Reshaping a minibinder against an actinomycete DUF3224 protein

The surface covered by this binder was built mostly from β-strands, with aromatic and methionine side chains across its face and acidic residues, loops and a short helical turn alongside. It belonged to a DUF3224 domain-containing protein from Actinomycetes, and the binder was an 89-residue miniprotein. All structures and effects on binding described here were computed, not measured.

Target sequence: MTSHTASFTVQMAPGAPIDGAADRFSLTKTWTGGAEGTSRGTMLTAGDPETGSAGYIASELFEGSLGGRSGTLALQQLGTMMDGAPALQYVIVPGSGTGDLAGTTGTLEIGEIHDDGRHEVRFTLG

Starting binder sequence: MELIGNKPFIRAIAWFLFPLYSYAKKQKDLKEVIARLEKIDDNTLRVRVKITYEDGKIKIVEQIFKNDGKLKIDDKEFVITPNGRIKER

Backbone model:
């Protein structure tokens, strides 16, 4: 089992509405550390986050290097909150890797968010 | 109260706060989370989040958000309660 620590910053912008989602946002992330590059994707939401119960899914394409191996990966999230109790799954989509990242699988765990907004992420491969 | 009312950009900020709140809640019991939104220029918003824990410790996170169009928002302050509700203050 191989682990890499990386960080990202993120920008979010609203997109055109789509059936089945309360909101649609574009995501752009810049990755540094054990993952270097960018990812771009879409977030679809449900519910009103102001109530303390809501959720989202997101899918993004990472392009760059992970642990020195270059290529692309699809990454997907499912996030929910129920009465303030959060849960998040963040995964590498199996079969999505290209180049030196072909065959890469694993999960991502978001940890500390630094005072400059960088999100610390641990990739756990395999 | 309306952090994300009819303005899709403001709603994007609310969804950004989800992972921050999630991480903070896993660390320790929260006393107060205050998010201050400050317009820096026509396209740029500063979001500063102050997390106060029940033991008195404080964590501050600040991020700059850029919008393609002009922002039509005054400076705002929101409180996020321990059960995840968001109220303008």
């Amino acid at each position: 089992m191989t682990s890499h620590t990386a960080s990202f910053t993120v920008q979010m912008a609203p997109g055109a509405p789509i059936d089945g989602a309360a909101d649609r946002f574009s995501l752009t992330k810049t990755w540094t550390g054990g993952a270097e590059g960018t990812s771009r994707g879409t977030m679809l939401t449900a519910g009103d986050p102001e109530t303390g119960s809501a959720g989202y899914i997101a899918s993004e394409l990472f392009e760059g290097s992970l642990g020195g191996r270059s290529g692309t990966l699809a990454l997907q999230q499912l996030g929910t909150m129920m009465d303030g109790a959060p849960a998040l799954q963040y995964v590498i989509v199996p079969g999505s890797g290209t180049g030196d990242l072909a065959g890469t699988t694993g999960t991502l765990e978001i940890g500390e968010i630094h005072d400059d907004g960088r999100h610390e992420v641990r990739f756990t491969l395999g | 109260m309306e952090l994300i009312g009819n303005k899709p950009f403001i709603r994007a900020i609310a969804w950004f706060l989800f992972p921050l709140y999630s991480y903070a809640k896993k660390q320790k019991d929260l006393k107060e989370v205050i998010a201050r939104l400050e317009k820096i220029d026509d396209n740029t918003l500063r979001v500063r989040v102050k997390i106060t824990y029940e033991d008195g410790k404080i964590k501050i996170v600040e991020q700059i958000f850029k919008n393609d169009g002009k922002l039509k928002i005054d400076d705002k302050e929101f409180v996020i309660t321990p059960n995840g509700r968001i109220k303008e203050r």

The binder's first helix supplied most of the starting interface. W15 lay among target F25, M43, T45, P49 and A54 to Y56, F18 met target Y56 and M81, and R11 formed a salt bridge with target D23. The third and fifth strands added hydrogen bonds. Throughout, residues belong to the binder unless marked as the target's, and each trial was built on and compared with the current lead, the best design up to that point.

1. M1R/P8Y left predicted binding about unchanged. Neither methionine nor arginine at the N-terminus kept a contact with the target, and the tyrosine at helix position 8 rested on target P14 just as the proline had. The starting design remained the current lead.

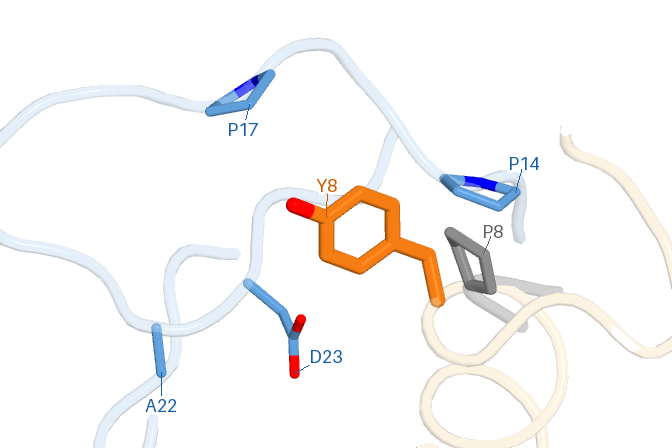
P8Y beside target P14, P17, A22 and D23, with the old side chain in gray, the new one in orange and target residues in blue. Dashes in these pictures mark polar contacts in a single prediction; the discussion ignores those that don't recur across predictions.

2. K26L/I86H was predicted to strengthen binding greatly. In the helix, K26 had only grazed target E109, whereas leucine settled on target P86 and L88. Nearby, Y23 left target G111 and E112 to lie against target L88 and hydrogen-bond to target Q77. On the fifth strand, histidine kept the isoleucine's backbone hydrogen bond and packing with target E50. A nonpolar side chain meeting a nonpolar patch made L26 the likelier cause, though it was not tested alone. Both replacements were carried forward.

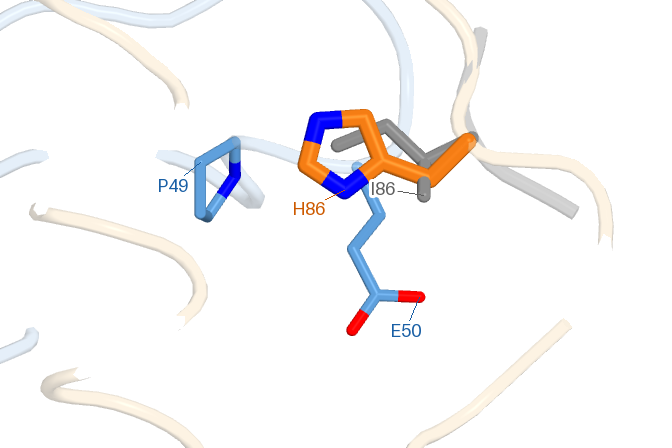
I86H next to target P49 and E50.

3. E2F/L20H/Y23P was predicted to bind far worse. The variant could not be placed reliably, so only the old contacts offered clues. E2 had been free of the target and L20 marginal, but Y23 had bonded to target Q77 and nestled against target L88, I110 and H119. Proline removed that ring and may also have distorted the helix.

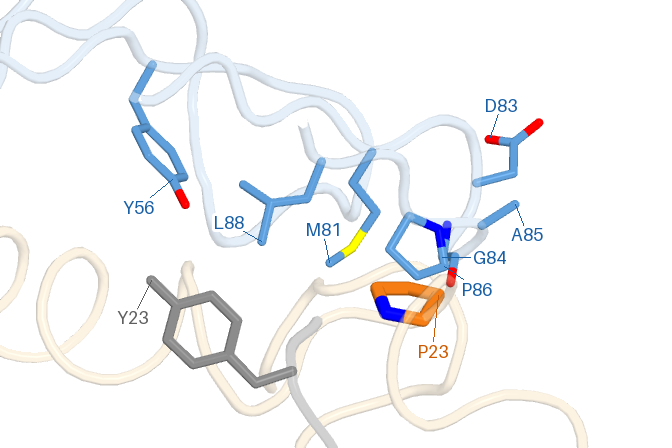
Y23P overlaid on the earlier pose, near target Y56, M81, P86 and L88.

4. Y23Q/R85K made the modelled interaction much weaker. Glutamine touched target G111 in place of all the tyrosine's partners, and Q27 lost its hydrogen bond to the backbone of target I110. Lysine at 85 still leaned on target T51 as arginine had, which pointed to the missing ring as the main cost.

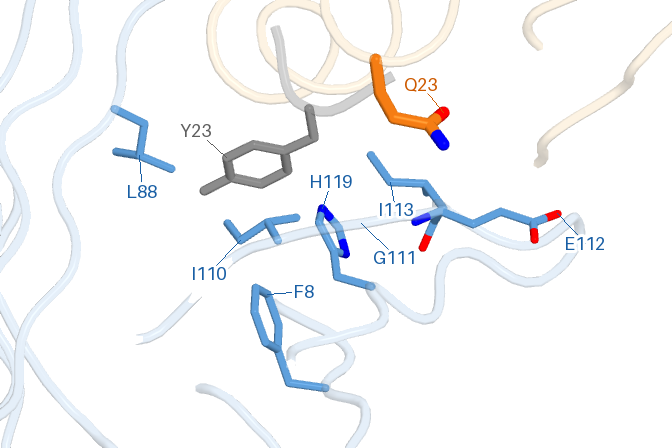
Y23Q among target F8, L88, I110, G111 and H119.

5. F16V/Y21G/P82Q was far inferior by the score, and gave no dependable binding geometry. F16 and the loop residue P82 had only brushed the target, while Y21 had covered target M81. Glycine offers no side chain for that contact and tends to loosen helices, either of which may have mattered.

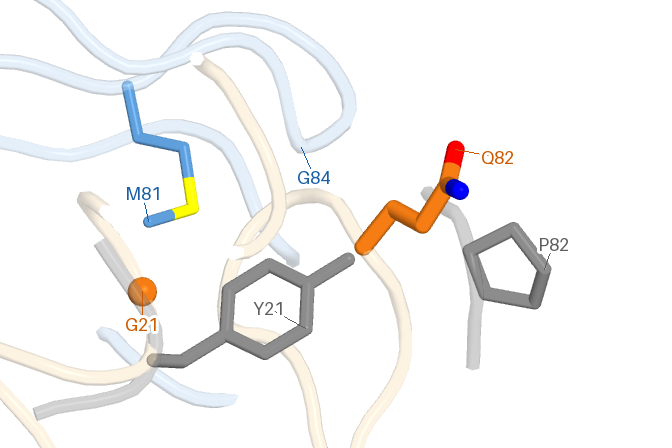
Y21G and P82Q overlaid on the earlier pose, with target M81 and G84.

6. R11I/Y23W/K59L was predicted to weaken binding sharply. Two salt bridges went, from R11 to target D23 and from the third strand's K59 to target D115. Tryptophan kept the tyrosine's packing and added target F8, but made no hydrogen bond to target Q77. Extra nonpolar contact apparently did not repay the combined polar losses.

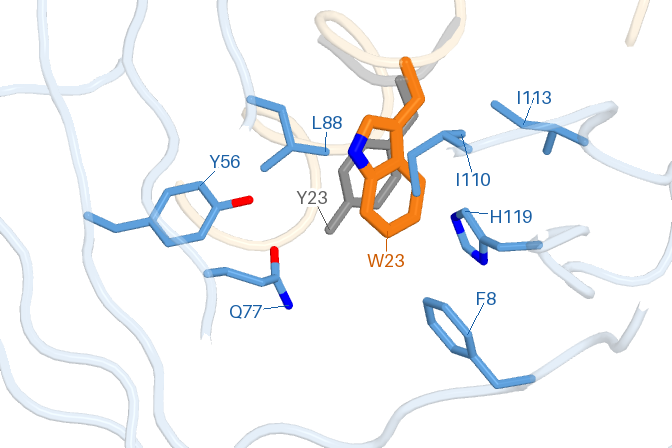
Y23W surrounded by target F8, Q77, L88, I110 and H119.

7. With W15Y/Q63W, the modelled interaction got much weaker. The smaller ring at 15 no longer reached target F25 or G55. Position 63 traded its hydrogen bond to target Q11 for contacts with target I113 and G117, and Y23 lost its bond to target Q77. Either replacement could have been responsible.

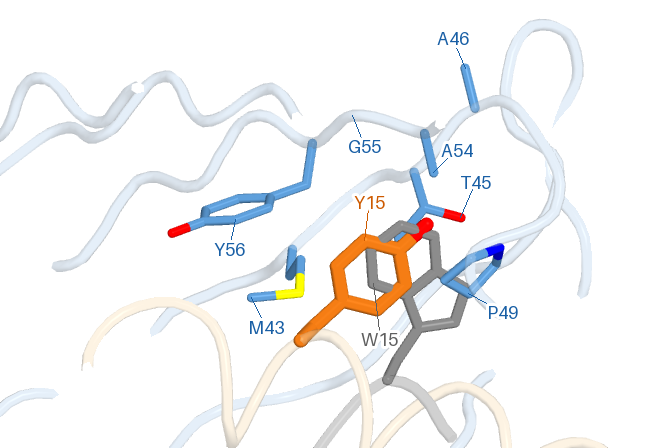
W15Y against target M43, T45, P49, A54 and Y56.

8. Y23L/P82Y was predicted to bind much worse, and no trustworthy placement emerged. P82 had scarcely met target D83 and G84, so suspicion fell on position 23. Leucine is hydrophobic, but it has neither tyrosine's flat ring nor a hydroxyl for target Q77.

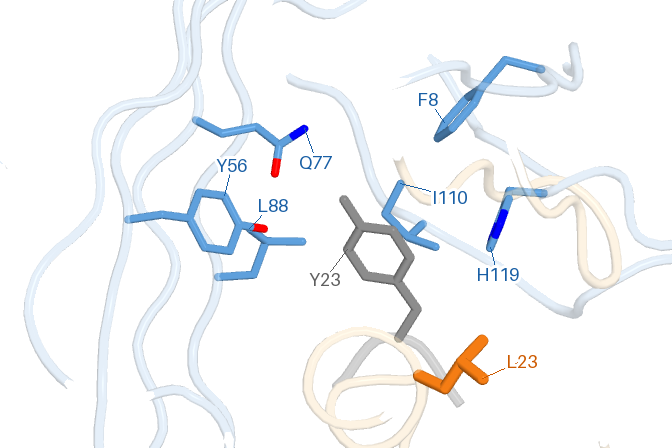
Y23L overlaid on the earlier pose, near target Q77, L88, I110 and H119.

9. Y23N/N83T/G84H was markedly inferior by the score. The binder shifted, and neither the short asparagine at 23 nor the histidine at 84 held a contact. Loop position 83 gave up its backbone hydrogen bond with target G84 and lay on target G52 instead. Losing two separate attachments plausibly let the binder slide.

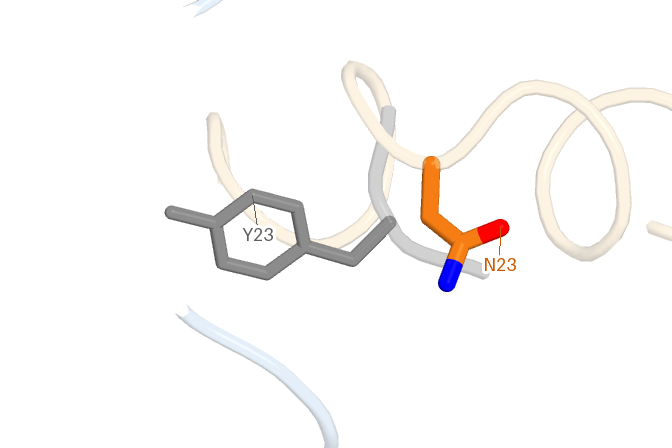
Y23N with the old binder overlaid on the new pose and no target residue close enough to draw.

10. R11K/I51M was predicted to weaken binding greatly. Lysine kept the salt bridge to target D23 but not arginine's packing against it. Position 51, on the second strand, lost a glancing contact with target I113, and Q27 lost its bond to target I110. These small changes did not readily explain so large a drop.

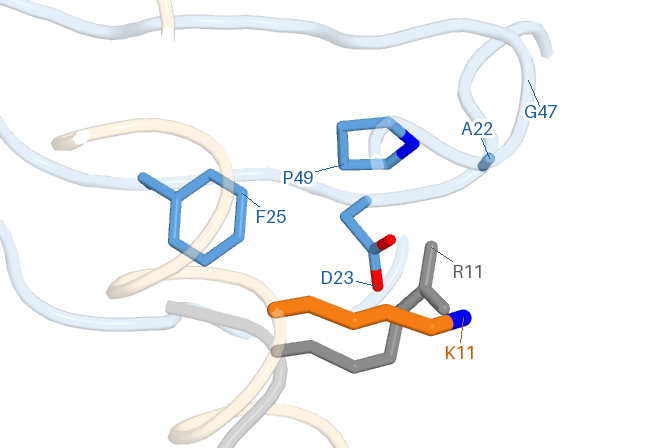
R11K near target D23, F25 and P49.

11. F18I/K25F/L26I left the modelled interaction far weaker. In a shifted pose, position 18 kept target Y56 and M81 but lost target P49 and A54. Phenylalanine at 25 lacked the lysine's hydrogen bond to the backbone of target G84, and I26 came away from target P86 and L88. All three new residues were hydrophobic, suggesting that nonpolar character was not enough without the matching shape.

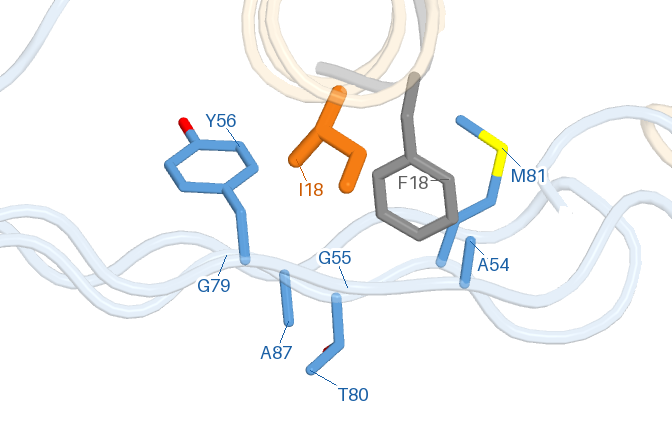
F18I near target Y56, G79, T80 and M81, with the old binder overlaid on the new pose.

12. F18I/Y23Q/L26K was predicted to bind far worse. The binder moved, leaving I18 on target E50 and M81, and Q23 and K26 without lasting partners. Polar residues had replaced both side chains that covered target L88, which probably released that stretch of helix.

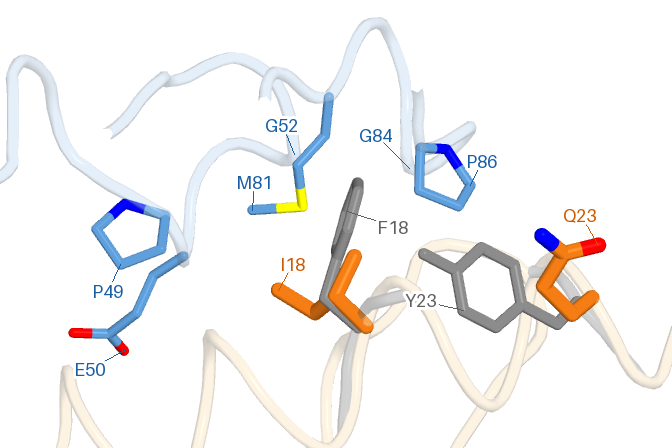
F18I and Y23Q with target P49, E50, M81 and P86, the old binder overlaid on the new pose.

13. A12S/F18A/Q27R was much inferior by the score, and its position on the target was uncertain. A12 had sat on target F25, Q27 had engaged target I110 and G111, and F18 had spanned target P49, A54, Y56 and M81. Cutting that ring back to a methyl group was the most obvious loss, though the other replacements may have contributed.

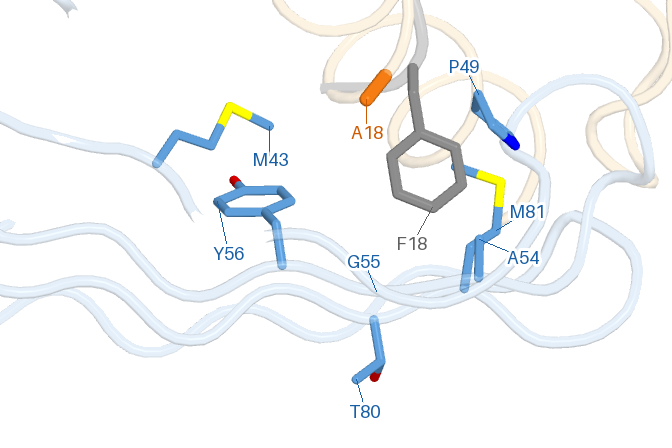
F18A overlaid on the earlier pose, among target P49, A54, Y56 and M81.

14. L20F/N83Y was predicted to bind about equally well. Phenylalanine pressed on target E112 and I113, where leucine had made only faint contact, and Y83 exchanged the backbone bond with target G84 for packing on target M81. The pose shifted, taking F18 off target P49 and A54 and P19 off target Y56. Gains and losses seemed to cancel, and the current lead stood.

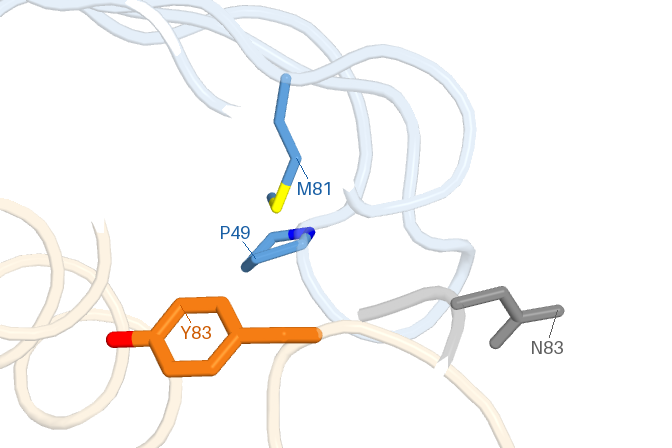
N83Y beside target P49 and M81, with the old binder overlaid on the new pose.

15. P19L/R85K/H86I was predicted to strengthen binding. Proline had touched only target Y56, whereas leucine also reached target M12 and M43, whose flexible nonpolar side chains suit an aliphatic partner. Leucine also fits more comfortably within a helix. K85 added a hydrogen bond to the backbone of target T51, and the restored I86 held target E50 as histidine had. Positions 19 and 85 both offered plausible explanations, and all three replacements entered the current lead.

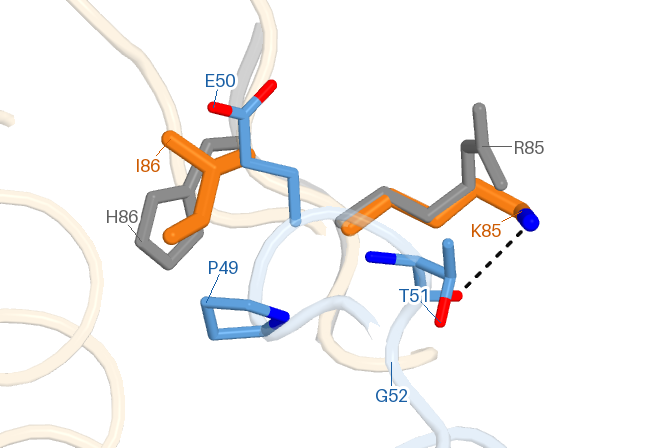
R85K and H86I along target P49, E50, T51 and G52.

16. P8K/R11L/Q27S was roughly level by the score and was not kept. K8 made only slight contact with target P14, while S27 stayed on target G111 and E112. Leucine at 11 lay against target D23 without a salt bridge, so that charge pair appeared dispensable here, although new contacts such as Y23 with target F8 may have compensated.

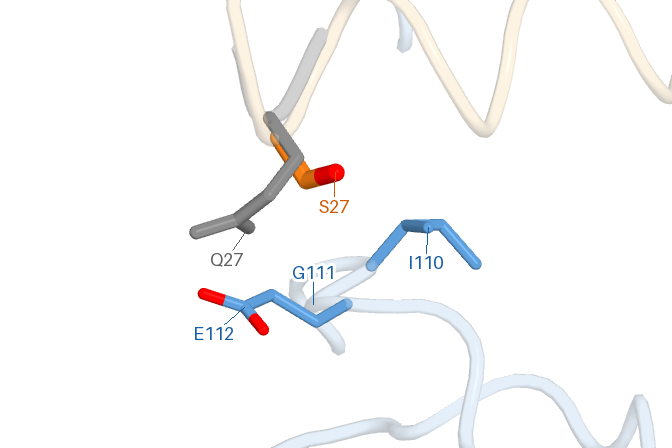
Q27S beside target I110, G111 and E112.

17. W15Y/L26Y was predicted to bind worse. Tyrosine at 15 gained hydrogen bonds to the backbone of target A46 and G47 but lost target A54, G55 and Y56. Y26 kept target L88 and lost target P86. The new polar bonds apparently failed to offset the reduced packing.

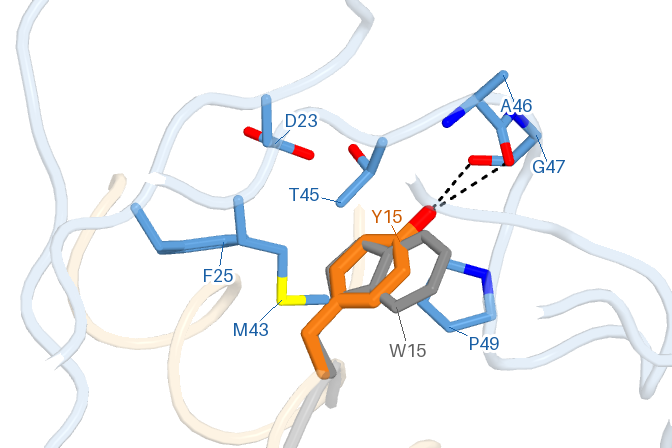
W15Y with target F25, M43, T45, A46, G47 and P49.

The best design came from trial 15 and was predicted to bind far better than the start, with a confidently modelled interface. It carried P19L/K26L/R85K, position 86 having returned to isoleucine.

Final binder sequence: MELIGNKPFIRAIAWFLFLLYSYAKLQKDLKEVIARLEKIDDNTLRVRVKITYEDGKIKIVEQIFKNDGKLKIDDKEFVITPNGKIKER

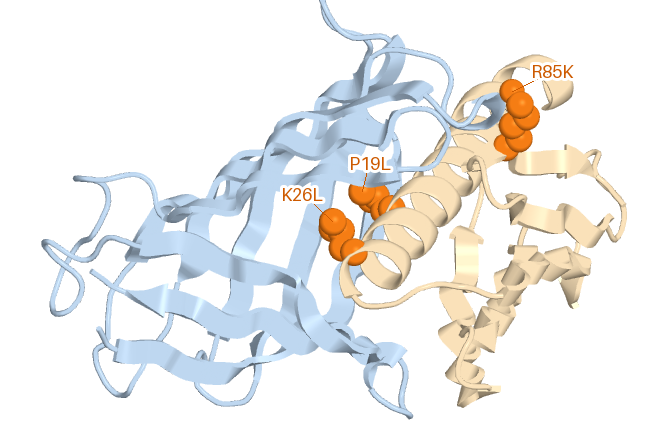
The final complex, with the target in pale blue, the binder in pale orange and side chains that differ from the start as orange spheres.

The predictions favored a helix with closely fitted nonpolar side chains: tryptophan at 15 stretching from target F25 to Y56, phenylalanine at 18 by target Y56 and M81, leucine at 19 against target M12 and M43, and leucine at 26 over target P86 and L88. At 23 they favored tyrosine, which combined packing on target I110 and H119 with a hydrogen bond to target Q77. Polar contacts framed this core, with K59 facing target E112 and D115, Q63 bonding to target V10 and Q11, and positions 83, 85 and 86 bonding to the target's backbone.

Positions 1, 8, 20 and 86 each tolerated an alternative, and 11, 27 and 83 did so in some combinations. Because replacements always came in groups, each single-position preference remained an inference. With that caution, the predictions argued against shrinking the rings at 15 or 18, putting glycine at 21, exchanging the leucine at 26 and, most consistently, replacing the tyrosine at 23.